# Fitting a nanobody to an acidic patch on glycine cleavage H protein

An aspartate sits on a strand of the bacterial glycine cleavage system H protein, with glutamates scattered around it and a patch of proline, tyrosine and glycine close by. This mix of negative charge and packing surface is the site our nanobody faces.

The target sequence: MEYEGYVFPDDLKYEKNHFWAKMEGDLVVTGATEFISKQAGEITFVDLPEEGDDASQGKPYGSIESGKWVGRIYAVVSGEIVEVNSLLEDEPEKMNESPYGEAWICKIRPSNLEEEMKALMDPNDAFKDFIKEEIRKIEEQKK

The starting nanobody: QVQLVESGGGLVQPGRSLRLSCAASGYPGTPLRMAWYRQAPGKQRELVASIRRSGRTRYADSVKGRFTISRDNGKNTVYLQMNSLKPEDTAVYYCNVGFGLYWGQGTQVTVSS

This is the structural model for those sequences.
Amino acid sequence: MEYEGYVFPDDLKYEKNHFWAKMEGDLVVTGATEFISKQAGEITFVDLPEEGDDASQGKPYGSIESGKWVGRIYAVVSGEIVEVNSLLEDEPEKMNESPYGEAWICKIRPSNLEEEMKALMDPNDAFKDFIKEEIRKIEEQKK
Amino acid sequence: QVQLVESGGGLVQPGRSLRLSCAASGYPGTPLRMAWYRQAPGKQRELVASIRRSGRTRYADSVKGRFTISRDNGKNTVYLQMNSLKPEDTAVYYCNVGFGLYWGQGTQVTVSS
């Protein structure tokens, strides 16, 4: 799906802080959407989640930094973090270049998968309305 | 419910040391990250140092080699050992947990002749 100049792949699910989720076997892979990287500009640092820590859906467990933006990384589902993408420590700009590919953030072994996946958004008309409102909020802040 | 209490600030001469501490009470479990920020008058708040539950640390370039962050996970307490203090280190130092969600009230550090 493409909306307002942002790409949102059809095979992903999304959450309100602009992180995506994809099933990979029994694990959930997650990363930041293109909405994050286009708002942030050039990303210069990622404070990654750590393997062995617990993630809680909707709670922060890392951060993303650029010259004009500092944001939190929010967990898309609850569970144990089993793998992190250490590429982002050395090449944080991959989040700008390949947000849905090389710049995945971590993989989570979910603890409440069925219920928490229902809380995620599919890239449908309701999701477009959500993105439209998010764009409006950003334009309001630029005054 | 979550309360962060900083201590250890004060007035010192350049070249001296101070040790800050911050206990996080009411926090559920062990914080994933604990951090020290500072804010001088008229400046933006900036990260000084952070430490993960694992012990992995990060420092601002301006304090590398002079400051050491550490934590006691059993007490949910974070420390900042500040050596070779300079006048430019003068600021209110804030304890932070939750990636910006919870902040202490701050402790003043003043480095002056």

Every structure and every effect on binding here is computed from a model's assessment of the interface, not measured. Residues are numbered sequentially along each chain, not by an antibody scheme. Each mutant is made from, and compared with, the best design so far, called the parent.

## The charged and nonpolar contacts of the CDR loops

Q: The binder's Leu32, in CDR1, rests against the target's Asp53 and Tyr61. What happens on changing leucine 32 to arginine?

A: The mutant ranks far worse, and the model cannot place it reliably. Even beside an aspartate, this spot may need a compact nonpolar side chain against the tyrosine ring.

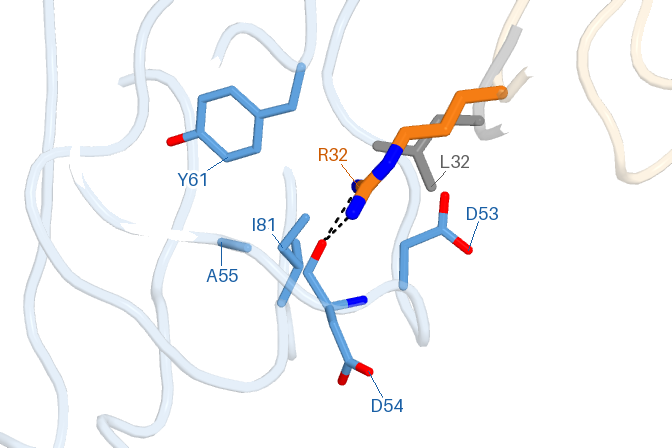
Leucine 32 (gray) to arginine (orange), with target residues including Asp53 and Tyr61 in blue. The close-ups each come from a single predicted structure, whose polar contacts are dashed; a bond that most other predictions lack is treated as absent in the text.

Q: In CDR2, Arg52 forms a salt bridge with the target's Asp47, hydrogen bonds to the backbone of Asp47 and Leu48, and lies against Glu50. How does arginine 52 to tyrosine fare?

A: Predicted affinity decreases sharply, and no dependable complex emerges. A neutral ring probably cannot replace a group that both pairs with an acid and donates hydrogen bonds to backbone oxygens.

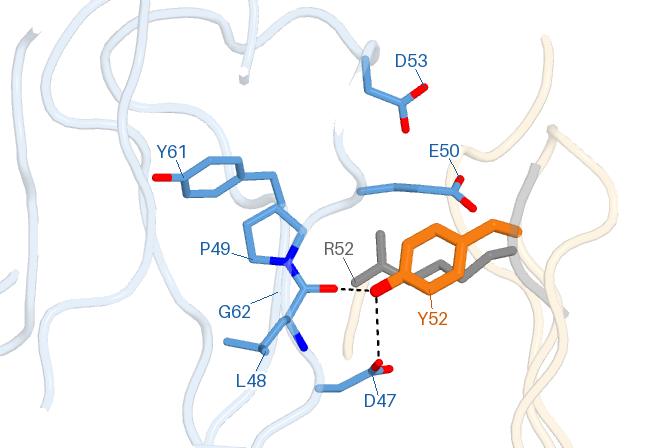
Arginine 52 to tyrosine, near the target's Asp47, Leu48 and Glu50.

Q: The binder's Arg58 leans on the target's Phe45 and pairs with Glu65. What about arginine 58 to glutamate?

A: It scores far below the parent, with the docking left uncertain. Reversing the charge likely turns attraction to Glu65 into repulsion.

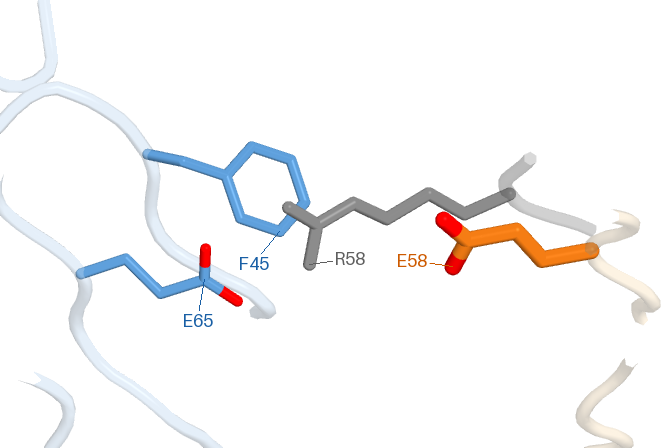
Arginine 58 to glutamate, beside the target's Phe45 and Glu65.

Q: In CDR3, Phe99 nestles among the target's Pro60, Tyr61, Gly62 and Arg72, and its backbone hydrogen bonds to Arg72. What does phenylalanine 99 to tyrosine do?

A: The change is predicted to weaken binding greatly, and the binder's position becomes unclear. Perhaps the added hydroxyl lands where it has no room or no partner.

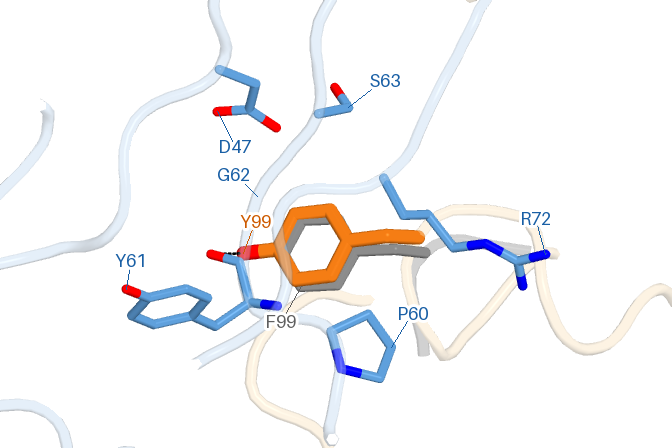
Phenylalanine 99 to tyrosine, among the target's Pro60, Tyr61, Gly62 and Arg72.

Q: Suppose we combine arginine 58 to leucine with phenylalanine 99 to leucine. The first position touches the target's Phe45 and Glu65, the second the patch around Pro60. What follows?

A: The pair ranks far worse and yields no trustworthy arrangement. Losing the salt bridge or the aromatic ring could each hurt, but this mutant cannot separate them.

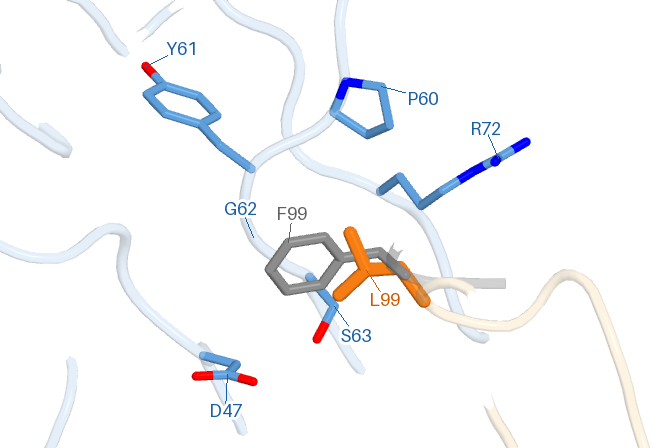
Phenylalanine 99 to leucine, with the target's Pro60, Tyr61 and Arg72.

Q: Back at the binder residue that holds the target's Asp47 and Leu48, what comes of arginine 52 to glycine?

A: This is predicted to be strongly deleterious, and the model settles on no clear binding mode. Glycine has no side chain, so the salt bridge and the bonds to the target's backbone presumably vanish together.

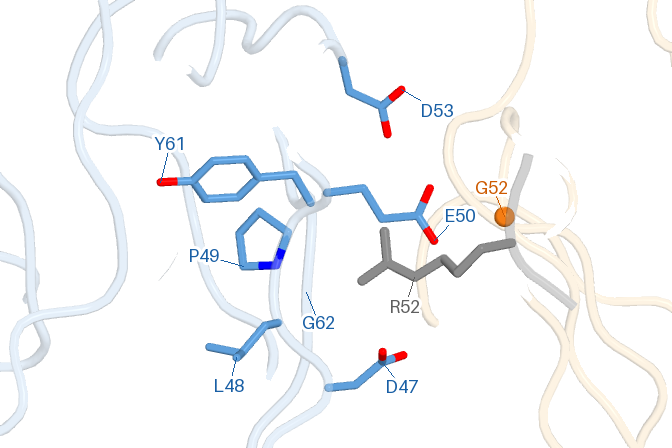
Arginine 52 to glycine, facing the target's Asp47, Leu48 and Glu50.

Q: The binder's Arg33 pairs with the target's Asp47, while the binder's Leu101 sits against Pro60. What is the effect of arginine 33 to glutamine together with leucine 101 to glutamate?

A: Predicted affinity increases, and this mutant becomes the parent. Gln33 makes no lasting contact, while Glu101 forms a salt bridge with the target's Lys59. That pairing may help, as may having less positive charge crowded around Asp47, but neither change is tested alone.

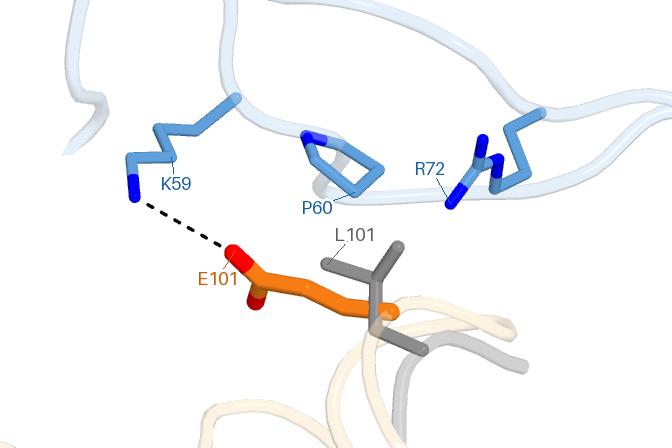
Leucine 101 to glutamate, near the target's Lys59, Pro60 and Arg72.

## CDR2 along the acidic stretch

Q: In the new parent, Arg58 still meets the target's Phe45 and Glu65. How does arginine 58 to tyrosine compare?

A: It ranks worse. Tyr58 keeps the contact with Phe45 but loses the salt bridge, suggesting that packing supplies only part of what arginine offers here.

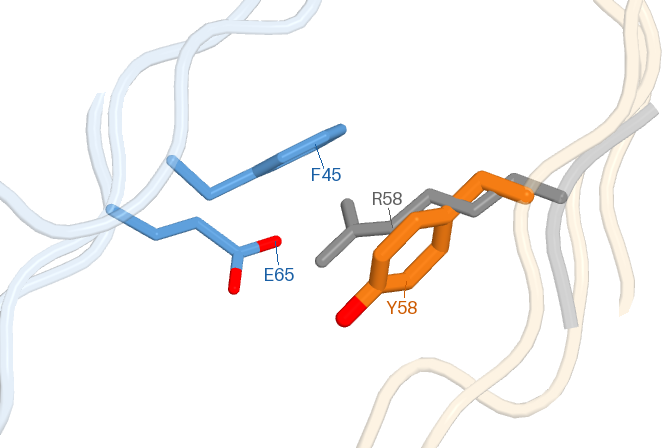
Arginine 58 to tyrosine, with the target's Phe45 and Glu65.

Q: The binder's Ser54 hydrogen bonds to the target's Glu50. What happens with serine 54 to asparagine?

A: The mutant scores far below the parent. Asn54 only grazes Glu50, although the binder's Arg52 gains a salt bridge to that residue. The amide may be poorly shaped to find a partner here, but the contacts do not fully explain so large a drop.

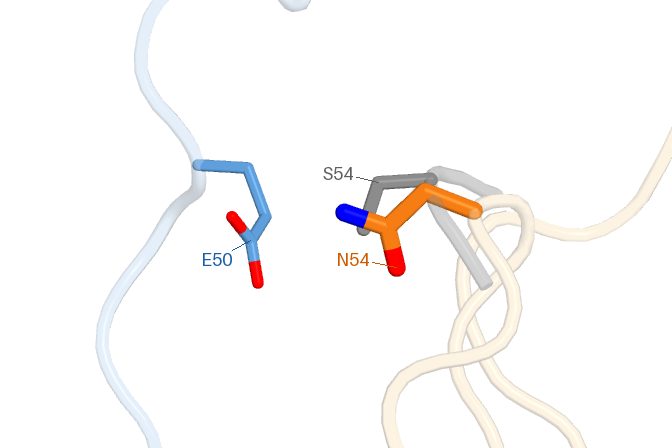
Serine 54 to asparagine, beside the target's Glu50.

Q: Next door, the binder's Arg53 makes a salt bridge with the target's Asp53. What about arginine 53 to glycine?

A: The change is predicted to weaken binding. Gly53 has just a glancing contact with the target's Glu50, and the missing charge pair is the likely cost.

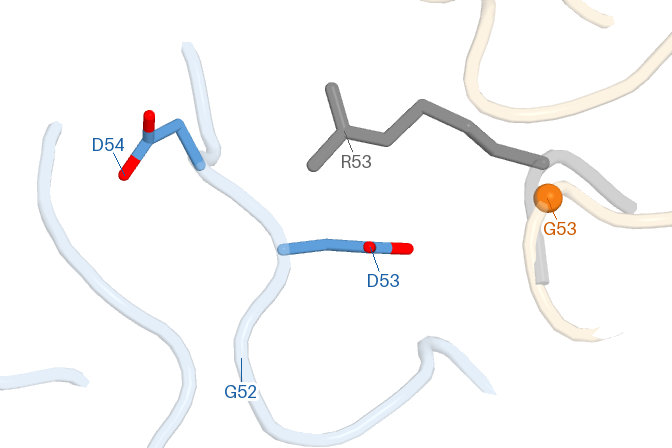
Arginine 53 to glycine, near the target's Gly52, Asp53 and Asp54.

Q: In this parent, Arg52 pairs with the target's Asp47, bonds to the backbone of Leu48 and Tyr61, and touches Glu50. How does arginine 52 to methionine do?

A: It ranks far worse, with no convincing placement. Methionine is long and flexible but uncharged. Taken with tyrosine and glycine, it suggests that this position depends on arginine's charged, hydrogen-bonding tip.

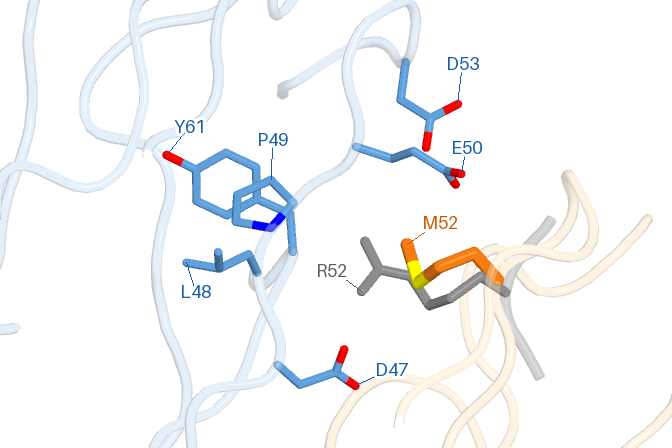
Arginine 52 to methionine, with the target's Asp47, Leu48, Glu50 and Tyr61.

## CDR3 and the flanks of the interface

Q: The binder's Phe99 still lies against the target's Pro60, Tyr61, Gly62 and Arg72. What results from phenylalanine 99 to tryptophan?

A: The change is predicted to strengthen binding and is carried forward. Trp99 covers the same patch, bonds through its backbone to Arg72, and adds a hydrogen bond to Asp47. Elsewhere, the binder's Arg52 gains a salt bridge with the target's Asp53, and the binder's Leu32 loses touch with Tyr61. Tryptophan's ring nitrogen probably offers a donor at a suitable angle, which tyrosine's hydroxyl may not.

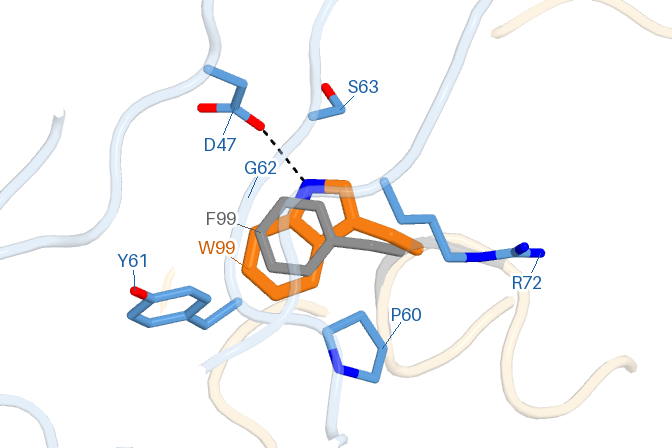
Phenylalanine 99 to tryptophan, among the target's Asp47, Pro60, Tyr61 and Arg72.

Q: The binder's Gly100 only brushes the target's Arg72. What does glycine 100 to isoleucine bring?

A: Predicted affinity decreases steeply. Ile100 now presses against Arg72, but the binder's Trp99 loses its hydrogen bond to Asp47. A branched side chain may reshape the loop enough to shift the tryptophan.

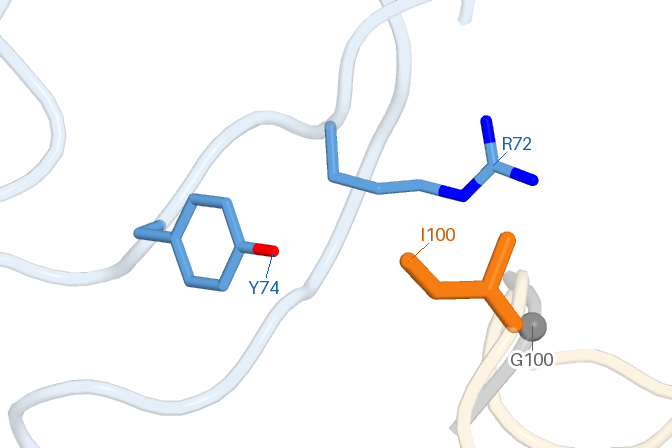
Glycine 100 to isoleucine, near the target's Arg72 and Tyr74.

Q: Returning to CDR2 and the hydrogen bond with the target's Glu50, how does serine 54 to arginine fare?

A: It is predicted to be neutral, so the parent keeps serine. Arg54 bonds to the backbone of the target's Glu51, and the binder's Arg53 to that of Gly52, while the binder's Arg56 loses its bridge to Glu89. Gains and losses plausibly cancel. Unlike asparagine, arginine finds a replacement partner.

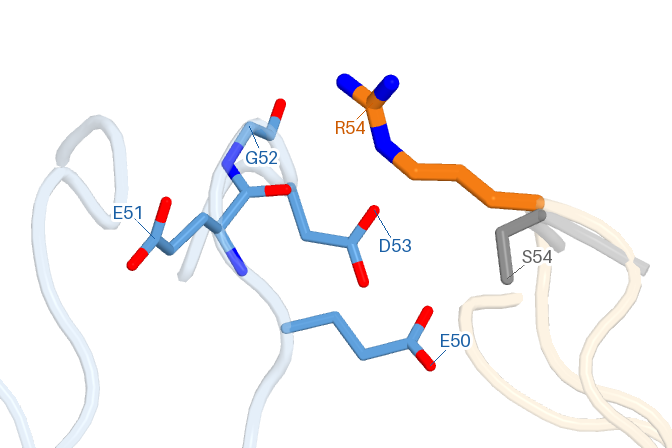
Serine 54 to arginine, alongside the target's Glu50, Glu51, Gly52 and Asp53.

Q: In CDR3, Gly98 hardly reaches the target's Pro60. What happens with glycine 98 to aspartate?

A: The mutant scores above the parent and replaces it. Asp98 makes little more contact than glycine did. However, the binder's Leu32 regains the target's Tyr61, its Arg53 bonds to the backbone of Gly52, and its Glu101 settles against Pro60. The benefit seems indirect, perhaps through a steadier loop, since the aspartate's own contacts do not explain it.

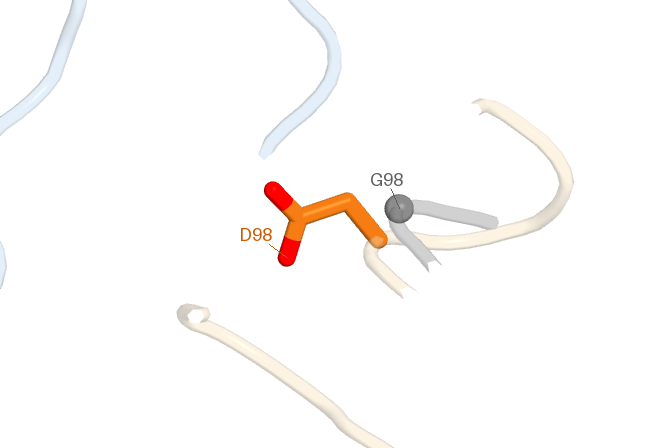
Glycine 98 to aspartate, with no target residue close enough to be drawn.

Q: The binder's Glu101 now rests on the target's Pro60, without the earlier bridge to Lys59. What about glutamate 101 to valine?

A: The two designs rank about the same, and glutamate stays. Val101 also contacts Pro60, and the binder's Gly100 gains a backbone hydrogen bond to Arg72. In this parent, a negative charge at position 101 appears dispensable.

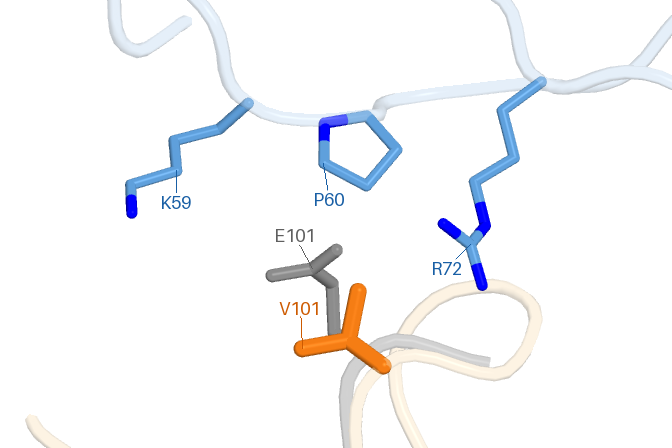
Glutamate 101 to valine, near the target's Lys59, Pro60 and Arg72.

Q: In CDR2, Arg56 pairs with the target's Glu89, and Arg58 engages its Phe45 and Glu65. What is the effect of arginine 56 to glycine plus arginine 58 to asparagine?

A: Together they are predicted to be deleterious. Neither new residue keeps a stable contact with the target. The lost salt bridges and packing are the likely cause, though each position's share is unknown.

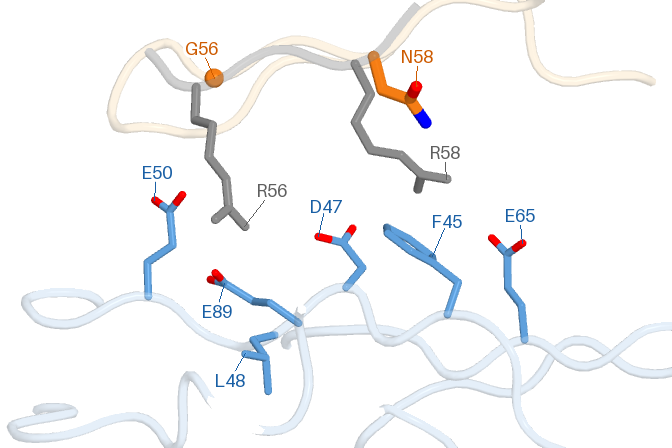
Arginine 56 to glycine and arginine 58 to asparagine, with target residues including Phe45, Glu65 and Glu89.

## The whole interface

The best design carries arginine 33 to glutamine, glycine 98 to aspartate, phenylalanine 99 to tryptophan and leucine 101 to glutamate. It ranks far better than the start, and its interface is modelled with confidence.

Its sequence: QVQLVESGGGLVQPGRSLRLSCAASGYPGTPLQMAWYRQAPGKQRELVASIRRSGRTRYADSVKGRFTISRDNGKNTVYLQMNSLKPEDTAVYYCNVDWGEYWGQGTQVTVSS

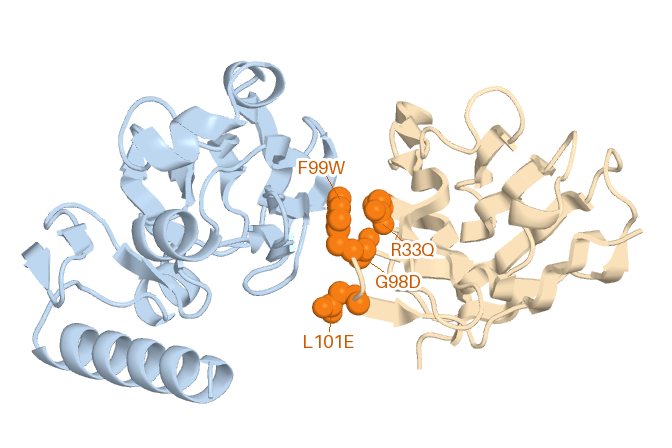
The final complex, with the target in pale blue, the binder in pale orange and the side chains that differ from the start as orange spheres.

What does this target want from a binder? The predictions favor CDR2 arginines matched to its acids. The binder's Arg52 reaches the target's Asp47, Asp53 and the Leu48 backbone, and every replacement tried ranks far worse. The binder's Arg53 pairs with Asp53, and its Arg58 combines a bridge to Glu65 with packing on Phe45. Its Arg56 reaches Glu89, but is never changed alone.

On the target's Pro60 and Tyr61 patch, the predictions favor tryptophan at binder position 99, where a broad ring can also donate a hydrogen bond to Asp47. They prefer it flanked by aspartate at 98 and glycine at 100, with nonpolar leucine at 32. There is some freedom at 54, which takes serine or arginine, and at 101, which takes glutamate or valine. Arginine at 33 can be given up, at least alongside Glu101.

They argue against removing or reversing those CDR2 charges, and against asparagine at 54, tyrosine at 99 and isoleucine at 100. Nor do they reward positive charge everywhere, as arginine at 32 shows: even on this acidic surface, a basic side chain seems to need both a suitable partner and room to reach it.